Mutating a minibinder against a YHS domain-containing protein

The target is a YHS domain-containing protein from an Armatimonadota bacterium.

Target sequence: MLGIALLGMLAWFLRAASQGESDRTVPAERLVEIGITGYFDEEPPPADRAKFEKEIFTTPRGIYTEEDVKANGNTWPSAKYPQNDFPIDLKPRPGDFIDPVLLTRADPNRSWIINGEKYYFACNQSIEEQVLRARNFPSRVRPASEFIQK

Starting binder sequence: MDPFEELAERAYDLAEEAARLDGLRLLFILPRDEDDPDRVDVRFFAYRRADGASEERVRAAIERAIDLLREIYERFLDDEEELEEIVEALRAL

Folding the sequences together gives this model.
């Protein structure tokens, strides 16, 4: 679990540190990743994360619809996108797409269709969380138009 | 509301509050097994930029994240040593 997500965030960290844009404006970024698998009130069996990813993205639930599954190509983010290419940017400019989960600048080449709307994301993990929100907490899914930097 | 939904709502609220701070982001990924709803697979990421928002406000948000993670561990995992390693990592941000 740690390896895939950590490698993506680590690569971003190394790129930021090595770019040398400005000594004063590129602070050391730190990432803590925690994976927790368990059961309420019971001893857990191990999680099958590959099963969860495929199930989450290829079956409809809530406001994540069968039309969304088809529009996205009946696939899942780890099959479609590399994990570790996009730097975390907390200072988006007007007109930039904003990741609806991280609230950072999104990669305009990393997108997913949810409830008939196209959202853009900085990483695959935030795609997963937005779809989980659409599946389980539809009131937390705001219109895509709210995620364009003003 | 069931305990998973309550936990998820608290996590989302904390993440939104933290995002209003310049230089802190929290990400909770909360998959739910529809065939086994008592099963939880939680992932958490914390990212901090050193030149961002007030140290006091960032530290307060991190401590609230620690409190939430302690509750998760109390309900799903009984591993105090692992939890303390996580807490040390979060406090080092």
């Amino acid at each position: 679990m740690l390896g895939i997500a950590l490698l993506g965030m680590l690569a971003w960290f190394l790129r930021a540190a090595s770019q040398g844009e400005s000594d004063r404006t590129v602070p050391a970024e730190r990432l803590v990743e925690i994976g927790i698998t368990g059961y309420f009130d019971e001893e857990p069996p191990p999680a099958d994360r590959a099963k969860f990813e495929k199930e989450i993205f290829t079956t409809p639930r809530g406001i994540y619809t069968e039309e969304d599954v088809k529009a996205n190509g009946n696939t899942w983010p780890s099959a479609k996108y590399p994990q570790n290419d996009f730097p975390i940017d907390l200072k988006p400019r007007p007109g930039d797409f904003i990741d609806p989960v991280l609230l950072t600048r999104a990669d305009p080449n990393r997108s997913w269709i949810i409830n008939g709307e196209k959202y853009y994301f900085a990483c695959n993990q935030s795609i997963e969380e937005q779809v989980l929100r659409a599946r389980n907490f539809p009131s937390r899914v705001r219109p895509a138009s709210e995620f364009i930097q003003k | 509301m069931d305990p998973f939904e309550e936990l998820a709502e608290r996590a989302y609220d904390l993440a939104e509050e933290a995002a209003r701070l310049d230089g802190l982001r929290l990400l909770f990924i909360l998959p739910r097994d529809e065939d086994d709803p008592d099963r939880v697979d939680v992932r958490f990421f914390a990212y901090r930029r050193a030149d961002g928002a007030s140290e006091e406000r960032v530290r307060a948000a991190i401590e609230r994240a620690i409190d939430l993670l302690r509750e998760i561990y109390e309900r799903f995992l009984d591993d105090e040593e692992e939890l303390e390693e996580i807490v040390e990592a979060l406090r080092a941000l």

Every structure and outcome here is a computer prediction, and nothing has been measured in a lab.

What happens when D36L is made in a loop of the starting binder? Predicted affinity decreases sharply. D36 hydrogen bonds to the target's Y39, which a leucine side chain cannot do, and the variant has no reliably predicted bound position. The loop may depend on a polar group here. The starting design remains the baseline, the best design so far.

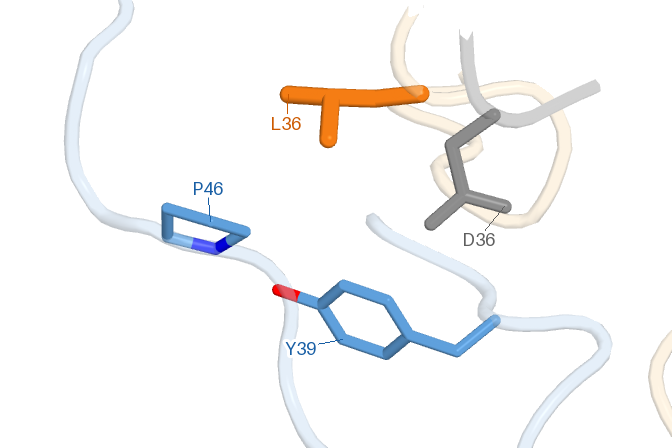
D36L near target Y39 and P46, with the old side chain in gray, the new one in orange and target residues in blue. In every panel, a dashed line is a polar contact in that particular model; a bond that most other predictions lack is treated as absent in the text.

How does the binder fare with F44N/A50D/A92V? Its predicted affinity is far lower, and the complex becomes uncertain. In the baseline, F44 on the second strand pairs its backbone with target I34 and rests against that residue, A50 grazes target A28, and A92 in the third helix makes a backbone hydrogen bond to target R30. Trading a hydrophobic ring for a small amide is a plausible cause, but the mutations are not tested separately.

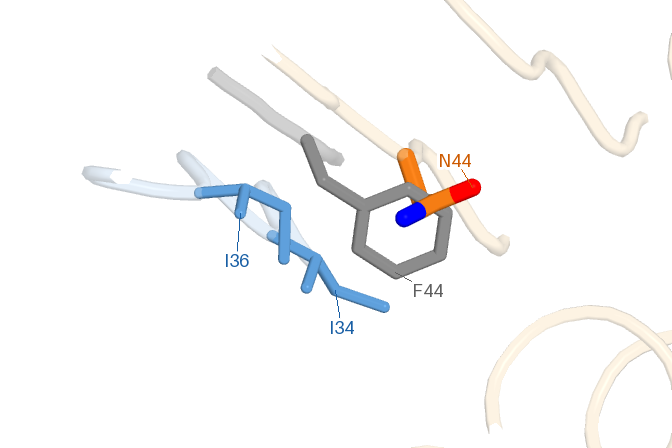
F44N beside target I34 and I36.

What does L30D do in the binder's first strand? It is predicted to weaken binding greatly, leaving no dependable docking arrangement. L30 hydrogen bonds to target E129 through its backbone, which aspartate could also do. The trouble more likely lies in placing a negative charge near that glutamate, or in aspartate's poor fit to strands.

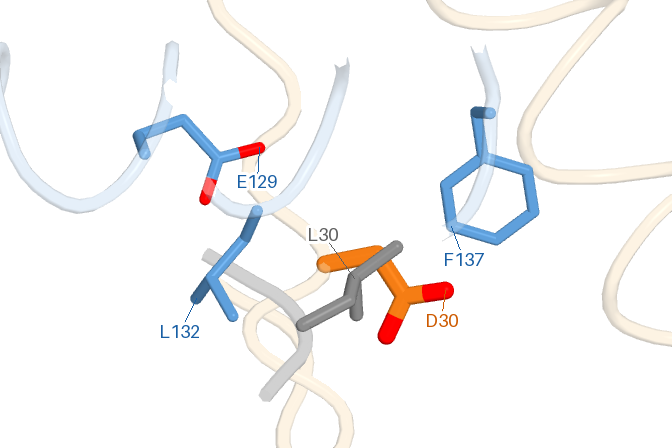
L30D with target E129, L132 and F137.

What follows from P3L, at the start of the binder's first helix? Predicted affinity is much lower. P3 lies against target F40, whereas the variant cannot be placed with confidence. Leucine is also hydrophobic, so proline's compact shape or rigid backbone may be what matters.

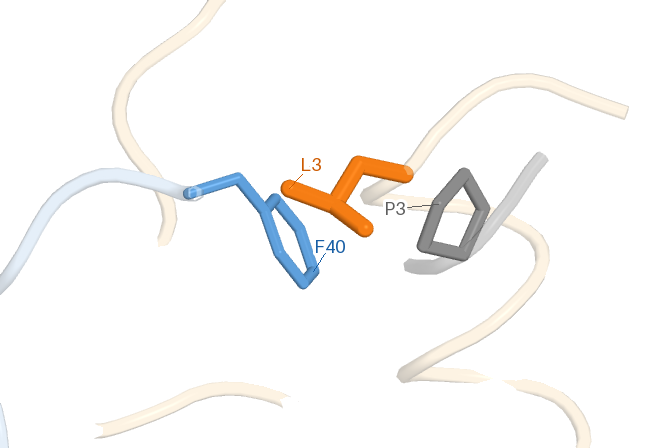
P3L near target F40, with the variant laid onto the baseline's pose.

And what of F4M, one binder position along? Predicted affinity decreases. F4 also meets target F40, and with methionine the binding arrangement is uncertain. A flexible chain may be a poor substitute for a flat ring beside another aromatic residue.

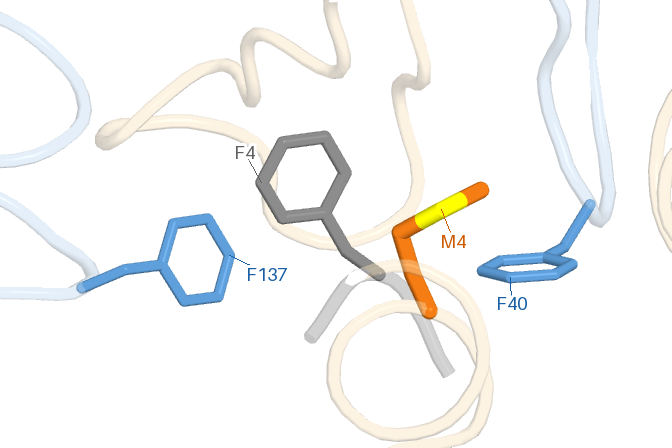
F4M with target F40 and F137.

What is the effect of R48L, toward the end of the binder's second strand? Predicted affinity increases greatly, and this variant becomes the baseline. R48 pairs its backbone with target R30, while L48 only brushes target A28, E29 and R30. Binder L93 gains a backbone hydrogen bond to that same arginine, and binder R39 and D41 lose contacts with target A47 and T37, respectively. These shifts do not clearly explain the gain, though removing a positive charge beside target R30 may help.

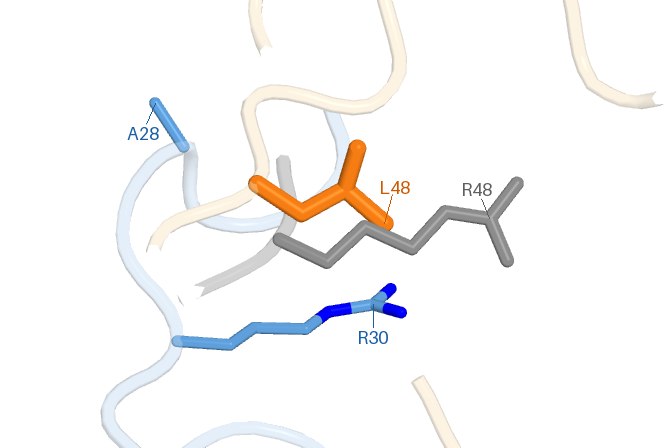
R48L beside target A28 and R30.

How does E34Q/R43L/A89E compare with this baseline? Predicted affinity is far lower, and no trustworthy complex emerges. Binder loop residue E34 forms salt bridges with target R61 and R135, and R43 on the second strand forms one with target E128. Neither replacement has the charge to keep them. A89E also puts an acid where the third helix skims the hydrophobic target V32, so any of the three could contribute.

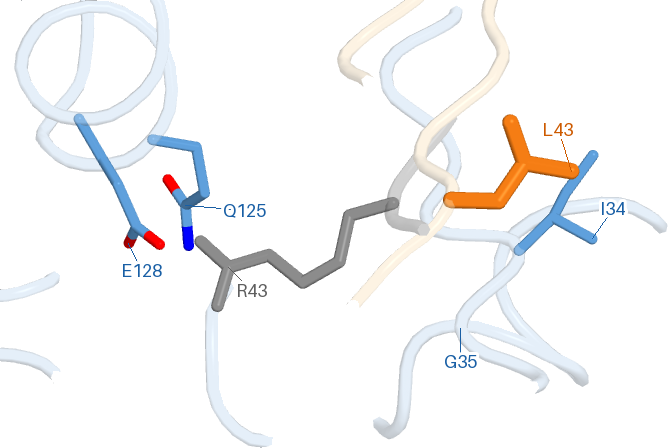
R43L among target I34, G35, Q125 and E128.

What does I86T do in the binder's third helix? It is predicted to weaken binding. Both residues touch target I34, but threonine is smaller and more polar, so it probably covers that hydrophobic side chain less well. Contacts gained elsewhere, with target Y39, F40 and F137, do not compensate.

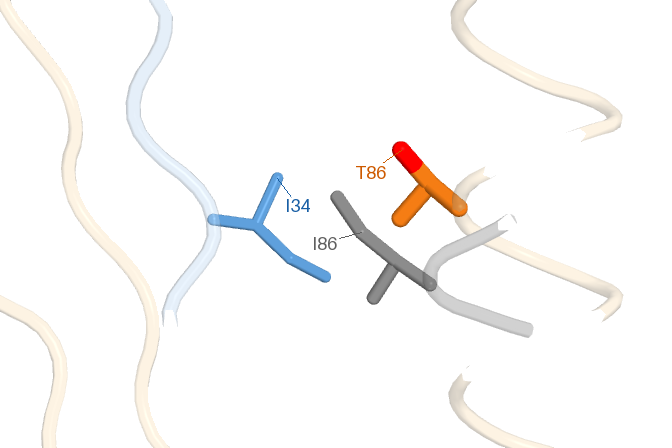
I86T next to target I34.

What happens when F44Y adds a hydroxyl on the binder's second strand? Predicted affinity decreases steeply. F44 has both a backbone hydrogen bond and packing with target I34, while the tyrosine variant has no reliable placement. The ring's surroundings may lack room or a partner for a polar group. That would also fit the earlier variant containing F44N.

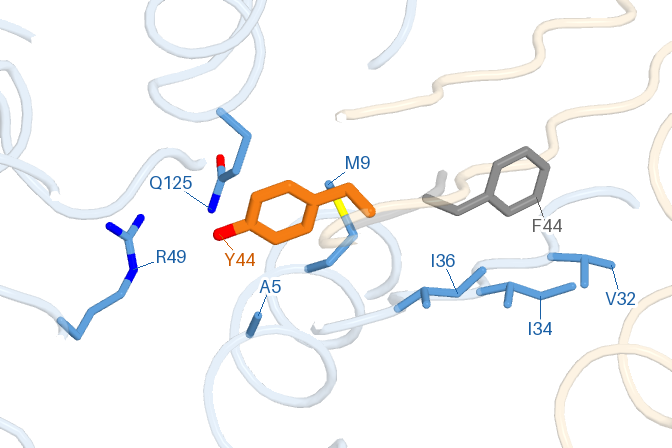
F44Y with target residues including V32, I34, I36, R49 and Q125.

How does Y12M, in the binder's first helix, turn out? Predicted affinity is much higher, and Y12M joins R48L in the baseline. Y12 hydrogen bonds to target E129 and lies against target E129, R133, F137 and R140. M12 keeps only the last three contacts. Binder L30 also loses its bond to target E129, and binder F44 its packing with target I34. The contacts alone do not account for the gain, but flexible methionine may settle into this patch more comfortably.

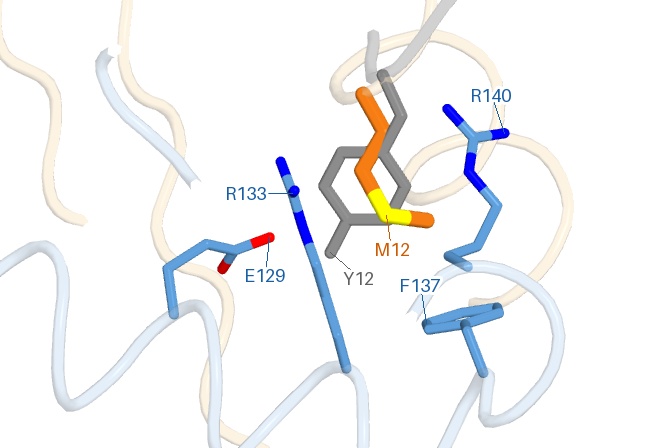
Y12M with target E129, R133, F137 and R140.

What comes of F76Y in the binder's second helix? Predicted affinity is about the same, so the baseline is kept. F76 rests on target F40, whereas Y76 has no consistent partner on the target. Elsewhere, binder F44 regains its packing with target I34, and binder D35 is no longer close to the like-charged target E55. The lost contact seems either dispensable or offset by these shifts.

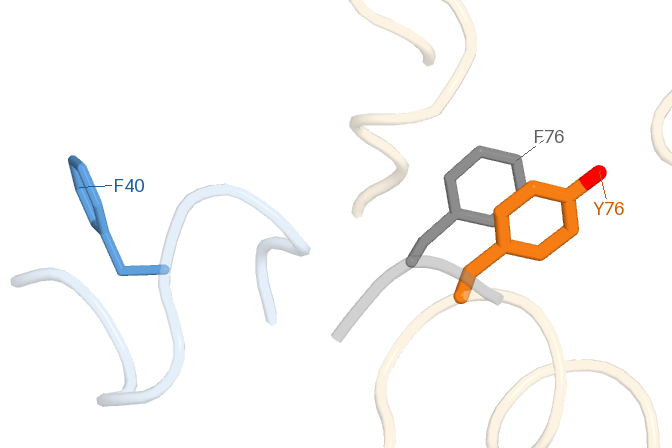
F76Y near target F40.

What about F4T in the binder's first helix? It is predicted to weaken binding greatly. In this baseline F4 only grazes target F137, and T4 makes no lasting contact. Binder E9 loses its salt bridge to target R140, and binder R25 loses contacts with target L103 and T104, although some packing is gained at target V32 and I34. Taken with F4M, this suggests that the ring helps position the helix even when it scarcely meets the target.

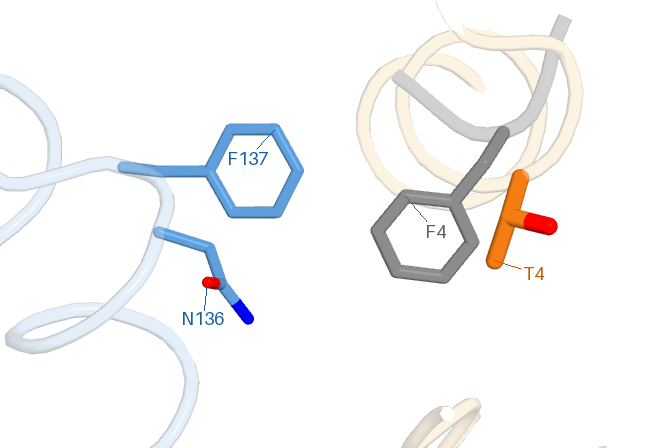
F4T near target N136 and F137.

Where does A46Y/F76I/A89V leave the binder? Predicted affinity is far lower. On the second strand, Y46 turns a glancing contact into packing and a backbone hydrogen bond with target V32. I76 reaches target G38 and Y39 as well as F40, and position 89 still has no steady partner. Binder R25 does lose its hydrogen bond to the backbone of target L103, but that hardly explains so large a drop. Added contacts need not mean a better fit.

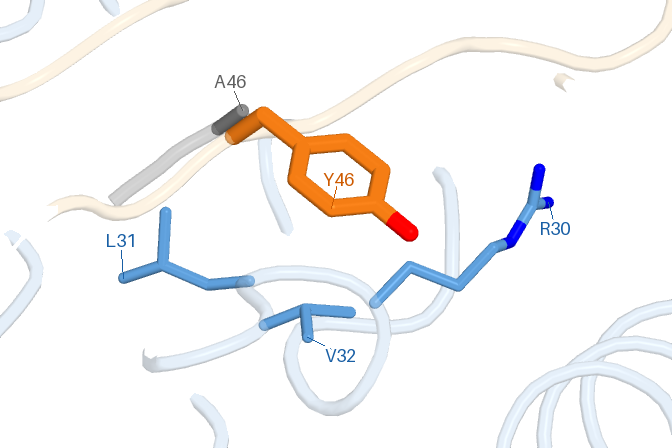
A46Y alongside target R30, L31 and V32.

What happens when D41E lengthens an acid on the binder's second strand? Predicted affinity decreases. Both residues form a salt bridge with target R49 and touch target T37 and F52. Glutamate, however, loses the hydrogen bond to the T37 backbone and sits near the negative target E128. The shorter aspartate appears to place its charge better.

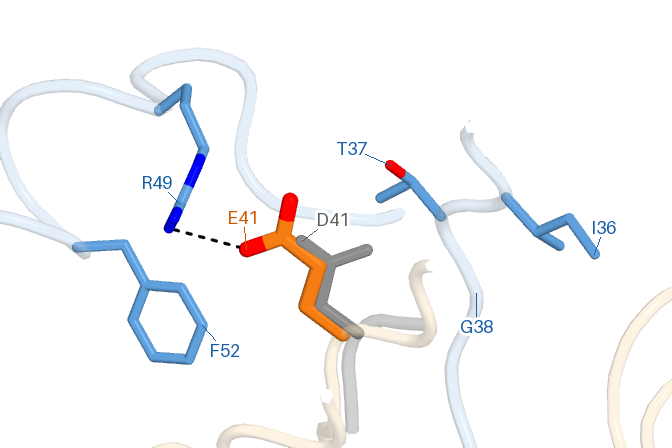
D41E with target I36, T37, G38, R49 and F52.

How does the binder respond to M12E/L27P/R39E? Predicted affinity decreases sharply, with no confidently modelled complex. In the baseline, M12 lies against target R133, F137 and R140, and L27 on the first strand meets target L102, Q125 and E129. R39 on the second strand bonds to target Y39 and D48. Charge at position 12 could spoil packing, proline could disrupt the strand, and E39 could repel target D48, but their shares cannot be separated.

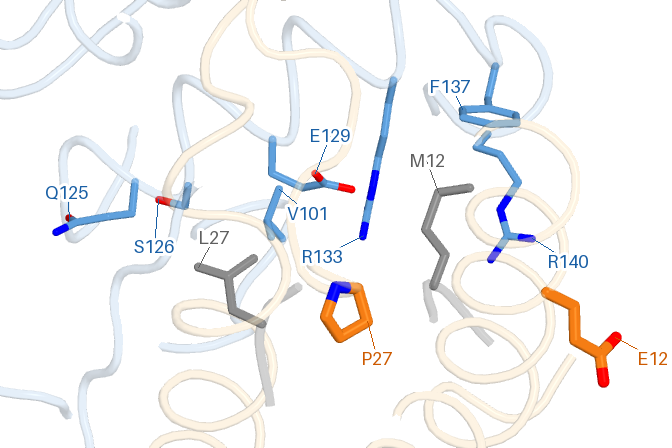
L27P and M12E, laid onto the baseline's pose, with target residues including Q125, E129, R133, F137 and R140.

What is the result of D13Y in the binder's first helix? Predicted affinity is much lower. D13 forms a salt bridge with target R140, and the variant's position on the target is uncertain. A bulky, neutral ring apparently cannot stand in for that charge pair.

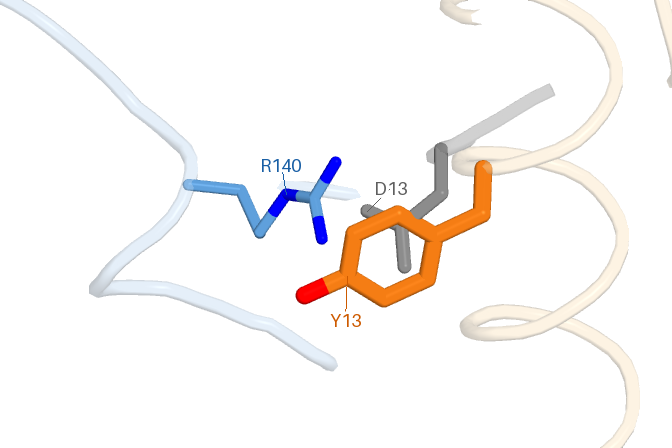
D13Y near target R140, with the variant laid onto the baseline's pose.

What does F76L do in the binder's second helix? Predicted affinity is essentially unchanged, and the mutation is not kept. Leucine only skims target F40, where phenylalanine sits against it, while binder F44 and L90 gain packing with target I34 and V32, respectively. As with F76Y, close contact from this position appears optional.

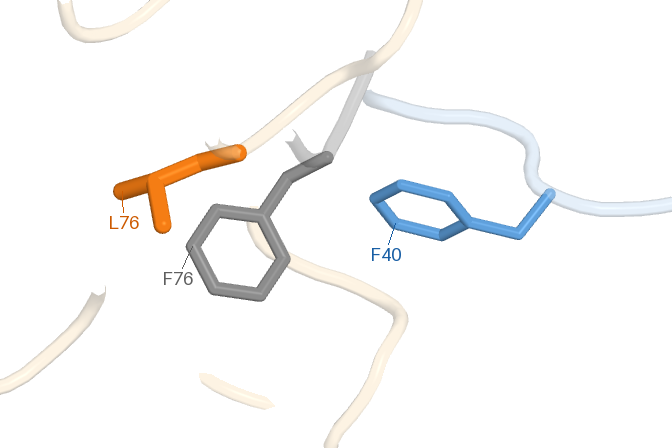
F76L near target F40.

How does E9L/P31Y/R43Q affect the binder? It is predicted to strengthen binding and becomes the baseline. In the first helix, L9 keeps the contact with target F137 but gives up the salt bridge to target R140. On the first strand, Y31 retains proline's contacts with target F52 and L132, reaches target I56 and hydrogen bonds to target E55. On the second strand, Q43 replaces the salt bridge to target E128 with a hydrogen bond and rests against target R49. Binder F44 regains packing with target I34, though binder D41 now lies near the like-charged target E128. Tyrosine's reach and the removal of a positive charge near target R49 may both help, but no mutation is isolated.

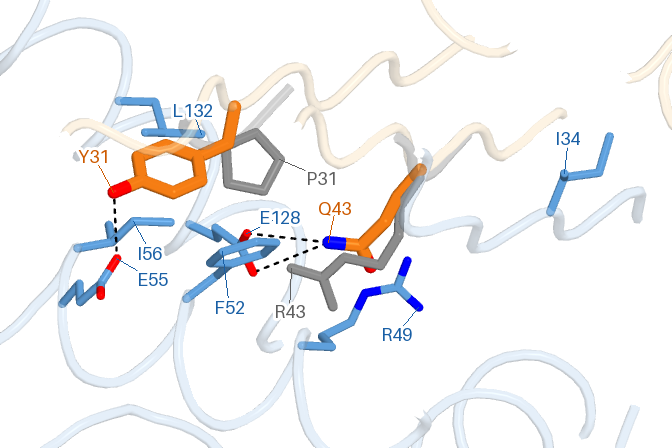
R43Q and P31Y with target residues including R49, F52, E55, I56, E128 and L132.

The best design overall carries E9L/Y12M/P31Y/R43Q/R48L. Its complex is confidently modelled, and its predicted affinity is far higher than that of the starting binder.

Final binder sequence: MDPFEELALRAMDLAEEAARLDGLRLLFILYRDEDDPDRVDVQFFAYLRADGASEERVRAAIERAIDLLREIYERFLDDEEELEEIVEALRAL

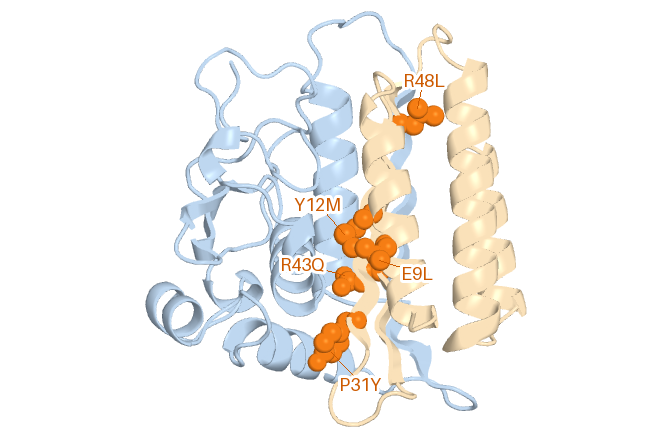
The whole final complex, with the target in pale blue, the binder in pale orange and side chains that differ from the start as orange spheres.

What, then, does this target want from a binder? The predictions favor a strand whose positions 40, 42, 44, 46 and 48 pair backbone to backbone with target G38, I36, V32, R30 and the intervening I34. They also favor hydrophobic cover for target I34 from binder F44 and I86. The clearest gains come from leucine in place of arginine at binder position 48, beside target R30, and methionine at position 12, against target R133, F137 and R140. Binder L9, Y31 and Q43 are favored as a set.

Around that core, the predictions favor keeping binder D13 by target R140, the short D41 by target R49, and D36 by target Y39. Binder E34 pairs with target R61 and R135, though it is never changed alone. They disfavor polar replacements at binder positions 44 and 86, an acid at 30, and the tested replacements of P3 and F4, while position 76 tolerates tyrosine or leucine.